The target is the large ribosomal subunit protein uL22 from Leptospirillum. The site spans helix, strand and loop residues, many of them arginines and lysines.

Target sequence: MASAIAKNRYIRISPRKVRYVANAIRGKSVLEAMSILEVTTRGATKVVQKTLKSAVSNAIDLKIATPETLHIQEIFVDVGPVAKRIQPRAMGRAYSIKKRTSHLTIIVSN

Starting antibody Fv: VH: DVQLQESGPGLVKPSQSLSLTCTVTGYSITSDVLWNWIRQFPGNKLEWMGYIDDDGDTYYNPSLKSRISITRDTSKNQFFLQLNSVTTEDTATYYCAIIDGALDYWGQGTLVTVSA VL: DIVLTQSPTIMSVSPGEKVTLTCSASSSLYYKRLYWYQQKPGSSPKVWIYSASKLASGVPARFSGSGSGTSYSLTISSMEAEDAASYFCLQDDSLPYTFGGGTKLELK

Folding the sequences together gives this model.
């Protein structure tokens, strides 16, 4: 079994949103995954598409397989750095605000 | 210092709409956490109803999809539940909550009874 | 939908006994995002364990959680009177989020 990997780090989209898209294509063939992503209307879709295309290109460069024979062996999203801010509110109140990032990994194999 | 508080009518007639408000203090609803509605039936069964995220996008339990709406008002730091066409089977205690690992906050809950 | 099944539905135990509550998932939880909640009458559920094995703040050390895939458990090394409550598992690993039916733990 031969595999190729692509990683996309410091994605400025929260892990849960990226995971929602990633879960839809886990275990699928590359061709089926591309079809699913073409009809998915989430903000994280473009990032997942880009990373999948990179994994496929890496597989082609390594002469592992053609896109028709590849499947997604693994796809997962790690939590990246978190930015916390204080948001001032009227009447002297201050509320916390949290912004998250993600690291996406895709492994394709024949 | 993070608090969630449910408010709204405790009694709703069948076929009408149930509307609840969650008022959030100490944490901005524009944070990238998920703002959930959960209900607990008599007999203690829990049901996740749906959430609204920091971008205002919503996700609903398929069992409720045609009847449920979750909205927000970021200027008031509030989010809302609307459940249409209620029956007596919608009688439950309703909670608003953050569920995110260690970051877990629930309101005290509000009982809503659906009765003629 | 991932169905969470809790066994047993009711459990009566003597003080000092070891307690094991189980939560079985109908399919594997890829990120192990499994919660345990403790609920006493008149109160909202309180998170007790998250990520299958991590104790929430303030939870006594006699509690532990374990599991992976489809099988998860909550263990109390020595039952105390204050531990009598209902315990629910929840998964937020995939949508829709689902709860188990609960186990009522009673002191005997």
């Amino acid at each position: 079994m031969a595999s190729a990997i692509a990683k996309n780090r410091y994605i400025r989209i929260s892990p849960r949103k990226v995971r929602y898209v990633a879960n839809a294509i886990r275990g699928k063939s590359v061709l089926e995954a591309m079809s699913i992503l073409e009809v998915t209307t989430r903000g994280a879709t473009k990032v997942v598409q880009k990373t999948l295309k990179s994994a496929v290109s890496n597989a082609i460069d390594l002469k592992i397989a053609t896109p028709e024979t590849l499947h997604i062996q693994e796809i997962f999203v790690d939590v990246g750095p978190v930015a916390k801010r204080i948001q001032p509110r009227a009447m002297g109140r201050a509320y916390s605000i949290k912004k998250r990032t993600s690291h996406l990994t895709i492994i394709v194999s024949n | 210092d993070v608090q969630l508080q449910e408010s709204g009518p405790g009694l709703v007639k069948p076929s009408q709409s149930l509307s609840l408000t969650c008022t959030v203090t100490g944490y901005s609803i524009t944070s990238d956490v998920l703002w959930n509605w959960i209900r607990q039936f008599p007999g203690n069964k829990l049901e996740w109803m749906g959430y609204i995220d920091d971008d205002g996008d919503t996700y609903y339990n398929p069992s409720l999809k045609s009847r449920i709406s979750i909205t927000r008002d970021t200027s008031k730091n509030q989010f809302f539940l609307q459940l249409n066409s209620v029956t007596t089977e919608d009688t439950a205690t309703y909670y608003c909550a953050i569920i995110d690992g260690a970051l877990d906050y629930w309101g005290q809950g509000t009982l809503v009874t659906v009765s003629a | 939908d991932i169905v969470l099944t809790q066994s047993p539905t009711i459990m009566s135990v003597s003080p000092g006994e070891k307690v094991t509550l189980t939560c079985s998932a109908s399919s594997s939880l890829y990120y192990k995002r499994l919660y345990w909640y403790q609920q006493k009458p008149g109160s909202s559920p309180k998170v007790w364990i998250y990520s299958a094995s991590k104790l929430a703040s303030g939870v006594p050390a006699r509690f532990s959680g374990s599991g992976s895939g489809t099988s998860y458990s909550l263990t109390i090394s020595s039952m105390e009177a204050e531990d009598a409550a209902s315990y629910f598992c929840l998964q937020d690993d995939s949508l829709p989020y689902t709860f188990g039916g609960g186990t009522k733990l009673e002191l005997k």

Binder residues are marked HC (heavy chain) or LC (light chain) and numbered sequentially along each chain; unmarked residues belong to the target. All structures and effects come from comparing computed models of the interface, not from measurement.

## Round 1

The first swaps are HC Leu103→Phe / LC Arg33→Glu. The leucine grazes Lys98 and Arg100, while the arginine sits near the similarly charged Arg16 and Arg19. The pair is predicted to be beneficial and becomes the running best. LC Glu33 forms a salt bridge with Arg19, LC Asp93 gains a backbone hydrogen bond to Asn23, and HC Phe103 only brushes Lys98. Turning repulsion into attraction is a plausible reason, though neither swap is tested alone.

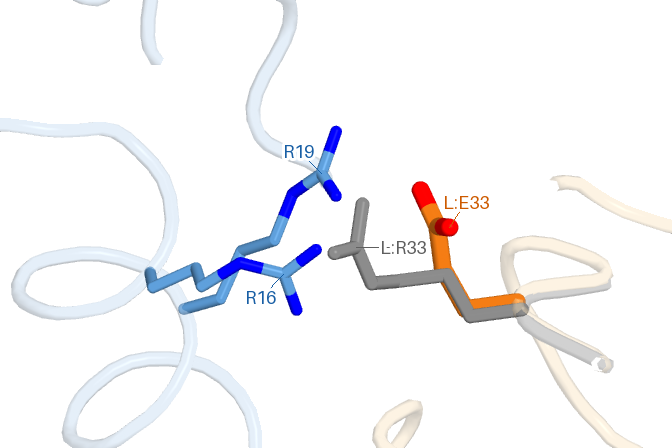
LC Arg33→Glu near Arg16 and Arg19, with the old side chain gray, the new one orange and target residues blue. In every panel, a dashed line is a polar contact in that particular model; the description keeps to bonds found in a majority of the models.

## Round 2

HC Asp53→Arg / LC Glu33→Gly replaces the salt-bridge partners of Lys17 and Arg19, respectively. This is predicted to be strongly deleterious. No reliable pose emerges, perhaps because acids are removed and a positive charge added opposite a basic surface.

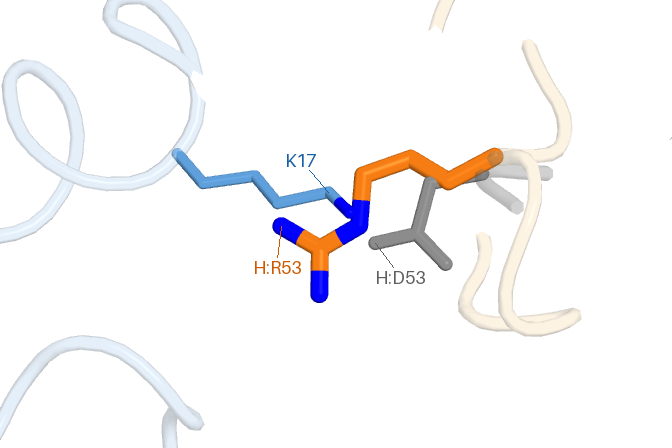
HC Asp53→Arg beside Lys17.

## Round 3

HC Leu34→Ala shortens a CDR-H1 side chain resting against Arg16. The swap is predicted to stabilize the complex and is kept. Alanine still meets Arg16, HC Asp32 gains salt bridges to Arg16 and Lys17, and HC Tyr51 hydrogen-bonds to Arg16, although CDR-H1 loses contacts with Ser14, Gln87 and Lys99. The smaller residue probably lets its neighbors settle around Arg16.

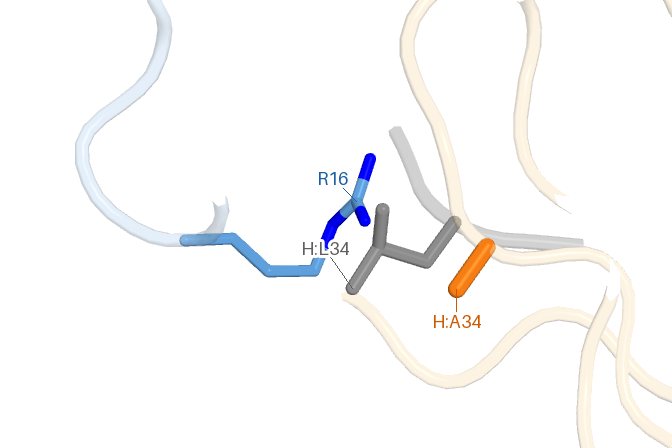
HC Leu34→Ala beside Arg16.

## Round 4

Next comes HC Asp100→Ser / LC Tyr31→Lys. The aspartate pairs with Arg100; the tyrosine lies against Arg19 and Phe76 and hydrogen-bonds to Arg26 and the Val77 backbone. The change is predicted to destabilize the complex severely, and the binder cannot be placed with confidence. Losing either set of contacts could be responsible, as could putting lysine among arginines.

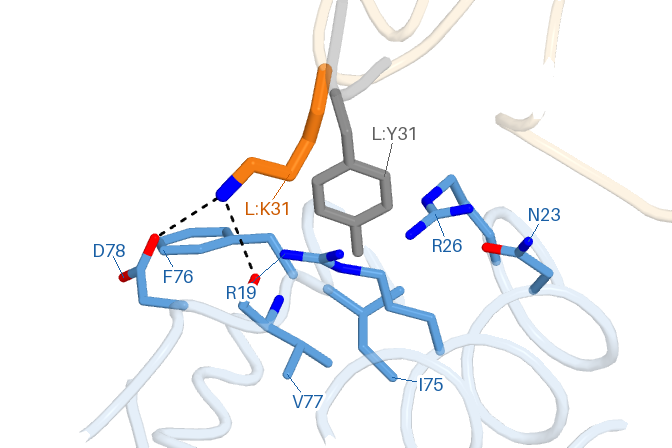
LC Tyr31→Lys with Arg19, Arg26, Phe76, Val77 and their neighbors.

## Round 5

In HC Ala34→Asp / HC Phe103→Trp, the alanine contacts Arg16 and the phenylalanine skims Lys98. Together the swaps are predicted to be deleterious. HC Asp34 pairs with Arg16 and the tryptophan leans on Lys98, but Arg16 loses its bonds to HC Asp32 and HC Tyr51. The new salt bridge may merely displace existing interactions.

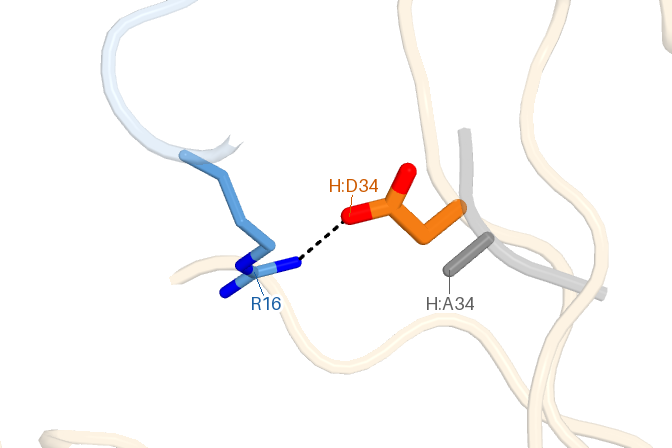
HC Ala34→Asp beside Arg16.

## Round 6

HC Ala34→Asn changes the same Arg16 contact on its own. It is predicted to destabilize the complex. Asparagine hardly reaches Arg16, and the bonds gained in round 3 disappear. With leucine also behind alanine, and aspartate failing in a pair, small size seems to matter here.

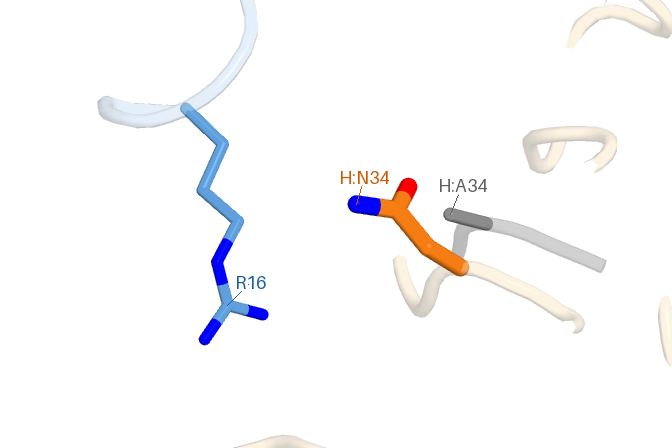
HC Ala34→Asn beside Arg16.

## Round 7

LC Tyr30→Leu / LC Tyr97→Leu replaces one ring lying on Arg26 and Phe76 and another grazing Arg16. The result is predicted to be beneficial, and both swaps join the running best. LC Leu30 lightly touches Arg26, Ile75 and Phe76, LC Leu97 makes no lasting contact, and HC Tyr51 loses its hydrogen bond to Arg16. These contacts do not explain the gain.

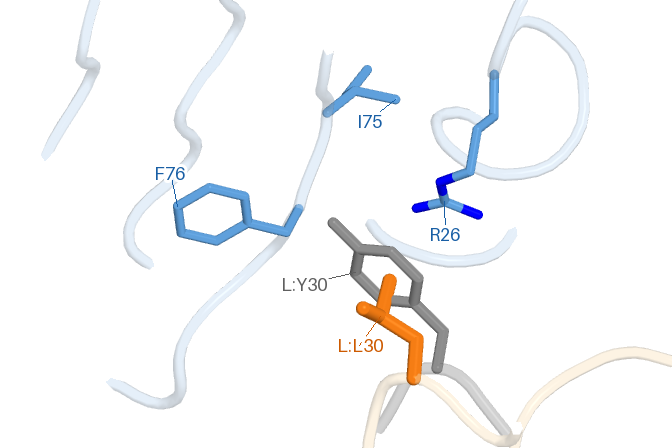
LC Tyr30→Leu with Arg26, Ile75 and Phe76.

## Round 8

HC Asp53→Thr / HC Asp55→Asn alters CDR-H2, where the first aspartate rests against Lys17 and the second forms a salt bridge with it. The pair is predicted to be highly deleterious. Threonine maintains its contact, but asparagine only brushes Lys17, and the LC Asp93 bond to Asn23 goes. Lys17 probably favors negative charge around it.

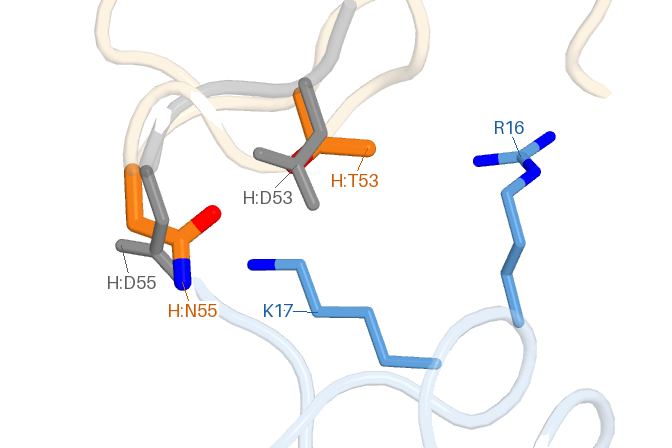
HC Asp53→Thr / HC Asp55→Asn with Arg16 and Lys17.

## Round 9

LC Tyr31→Gly removes the CDR-L1 side chain that meets Arg19, Arg26, Phe76 and Val77. This single swap is predicted to destabilize the complex greatly. No dependable pose remains, suggesting that the tyrosine anchors the light chain, although glycine may also loosen the loop.

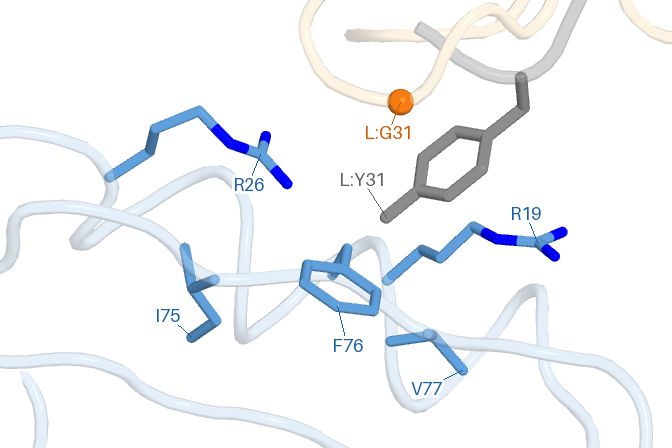
LC Tyr31→Gly with Arg19, Arg26, Ile75, Phe76 and Val77.

## Round 10

LC Leu30→Glu / LC Ser94→Ala changes glancing contacts: the leucine's with Arg26, Ile75 and Phe76, and the serine's with Asn23. The outcome is predicted to be deleterious. Glutamate lies against Arg26 and Phe76 without a salt bridge, while alanine still skims Asn23. Partly burying an unpaired charge may be the cost.

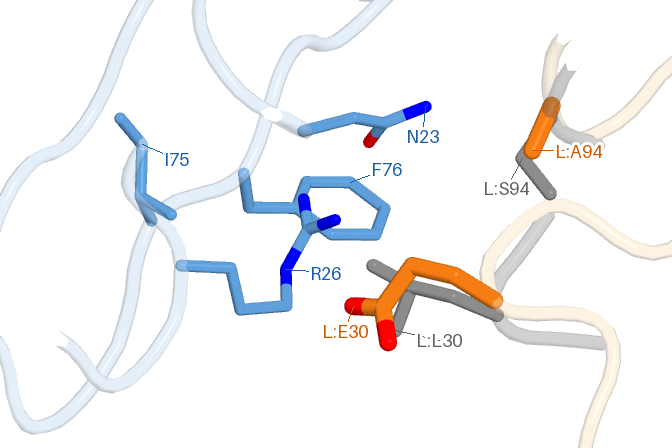
LC Leu30→Glu / LC Ser94→Ala with Asn23, Arg26, Ile75 and Phe76.

## Round 11

HC Ser28→Lys / LC Tyr31→Arg replaces a serine touching Tyr95 and the tyrosine set against Arg19 and Phe76. This is predicted to be strongly deleterious. The binder shifts, the lysine finds no steady partner, and LC Glu33 loses its salt bridge. The new arginine sits against Arg19, so repulsion likely contributes.

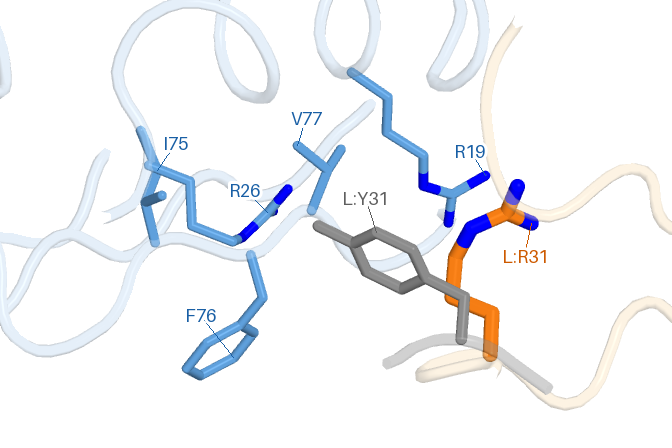
LC Tyr31→Arg with Arg19, Arg26, Ile75, Phe76 and Val77.

## Round 12

In HC Asp53→Gln / LC Ser94→Tyr, the aspartate contacts Lys17 and the serine grazes Asn23. The swaps are predicted to destabilize the complex. Both new residues pack against those same partners, and HC Asp57 gains a salt bridge to Arg42. Reduced negative charge near Lys17 may outweigh these additions.

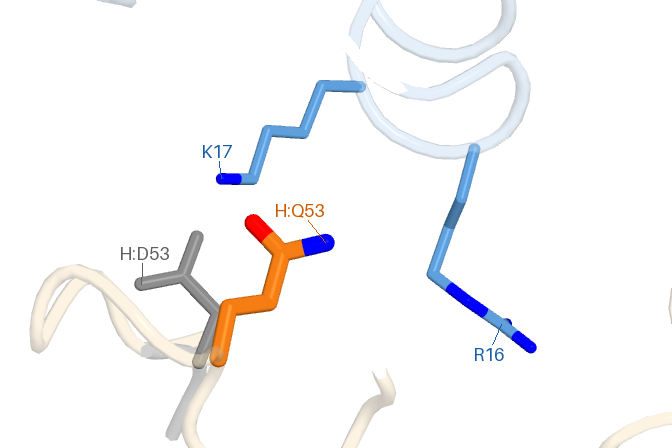
HC Asp53→Gln with Arg16 and Lys17.

## Round 13

HC Tyr59→Trp enlarges a CDR-H2 ring lying against Tyr20 and Arg42. It is predicted to be highly deleterious. Tryptophan keeps both partners, but the backbone hydrogen bonds from HC Thr58 to Arg42 and LC Asp93 to Asn23 vanish. The extra bulk may nudge the interface out of alignment.

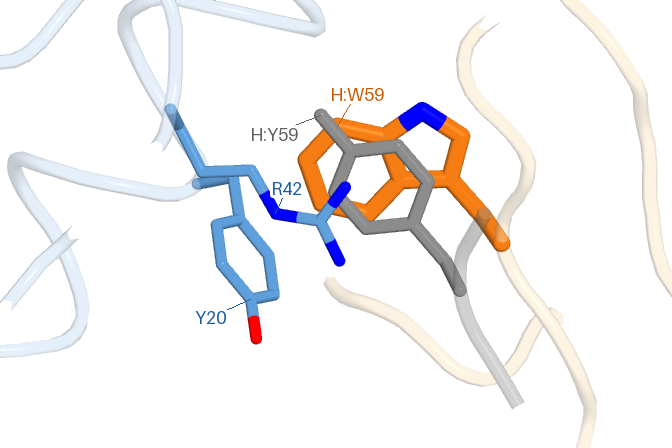
HC Tyr59→Trp with Tyr20 and Arg42.

## Round 14

HC Ala34→Asn / HC Ala102→Asp changes the alanine on Arg16 and a CDR-H3 alanine with no stable target contact. The combination is predicted to be deleterious. Asparagine again scarcely meets Arg16, and the aspartate finds no partner. Round 6 suggests that the asparagine could account for the loss.

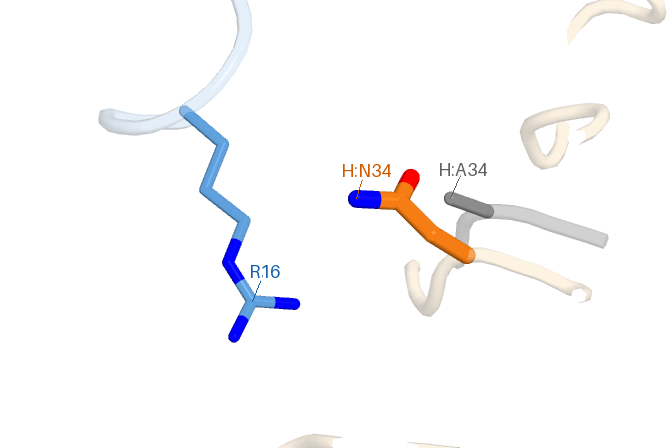
HC Ala34→Asn next to Arg16.

## Round 15

HC Tyr51→Asn / LC Tyr31→Phe removes a ring resting on Arg16 and the hydroxyl of the tyrosine bonded to Arg26 and Val77. The pair is predicted to destabilize the complex severely, leaving no trustworthy pose. The hydroxyl may matter, but its role cannot be separated from that of the heavy-chain ring.

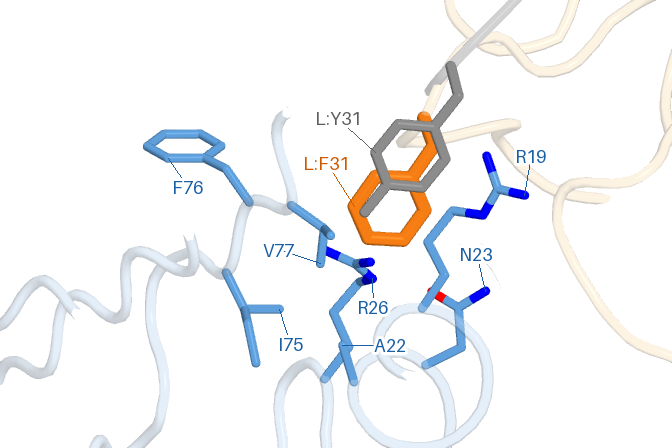
LC Tyr31→Phe with Arg19, Arg26, Phe76, Val77 and their neighbors.

## Round 16

HC Gly26→Ala / LC Tyr31→Asn alters a glycine grazing Arg93 and the tyrosine spanning Arg19, Arg26, Phe76 and Val77. This is predicted to be strongly deleterious. Alanine brushes Ala94, Tyr95 and Ser96, while asparagine retains only Arg19. It is probably too short to supply the tyrosine's hydrogen bonds.

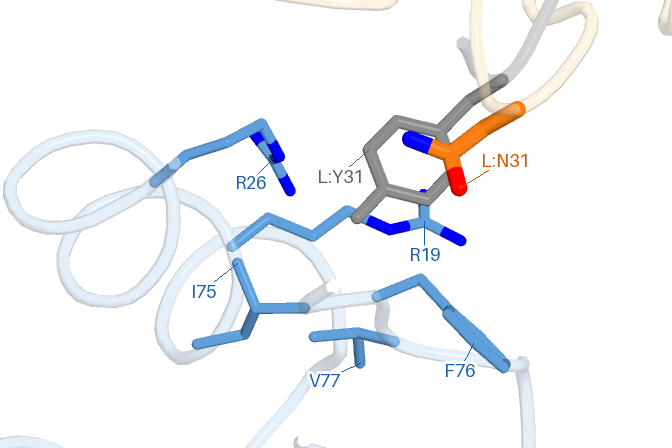
LC Tyr31→Asn with Arg19, Arg26, Ile75, Phe76 and Val77.

## The resulting design

The best design overall is that of round 7, carrying HC Leu34→Ala / HC Leu103→Phe / LC Tyr30→Leu / LC Arg33→Glu / LC Tyr97→Leu. Together these swaps are predicted to stabilize the complex greatly relative to the start, and the interface is modelled with confidence.

Final sequence: VH: DVQLQESGPGLVKPSQSLSLTCTVTGYSITSDVAWNWIRQFPGNKLEWMGYIDDDGDTYYNPSLKSRISITRDTSKNQFFLQLNSVTTEDTATYYCAIIDGAFDYWGQGTLVTVSA VL: DIVLTQSPTIMSVSPGEKVTLTCSASSSLLYKELYWYQQKPGSSPKVWIYSASKLASGVPARFSGSGSGTSYSLTISSMEAEDAASYFCLQDDSLPLTFGGGTKLELK

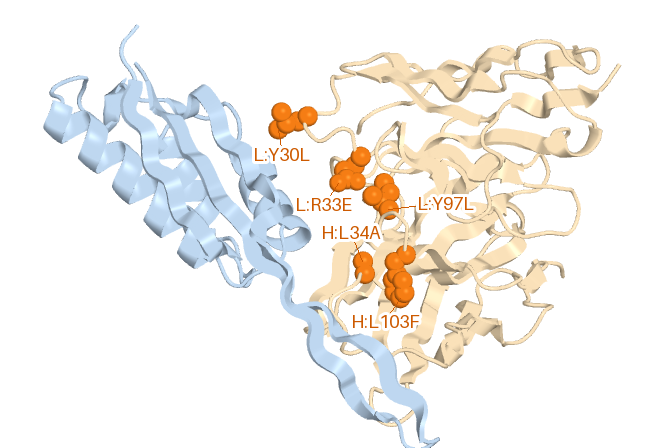
The final complex, with the target pale blue, the binder pale orange and the changed side chains as orange spheres.

## What this target wants

The predictions favor acids facing the target's basic residues: HC Asp32 at Arg16, HC Asp53, HC Asp54 and HC Asp55 around Lys17, HC Asp100 at Arg100, and LC Glu33 at Arg19. They also favor tyrosine at LC 31, where it combines packing with hydrogen bonds, tyrosine over tryptophan at HC 59, and a small alanine at HC 34. HC Tyr51 on Arg16, HC Ser28 on Tyr95, LC Leu95 on Tyr20, and backbone hydrogen bonds involving HC Thr58 and LC Asp93 complete the modelled interface.

The predictions argue against placing positive charge near Lys17 or Arg19, neutralizing the CDR-H2 acids, enlarging HC 34 or replacing LC Tyr31, though much of this evidence comes from paired swaps. A new salt bridge or a larger ring does not guarantee a predicted gain, so each should be weighed against the contacts it displaces.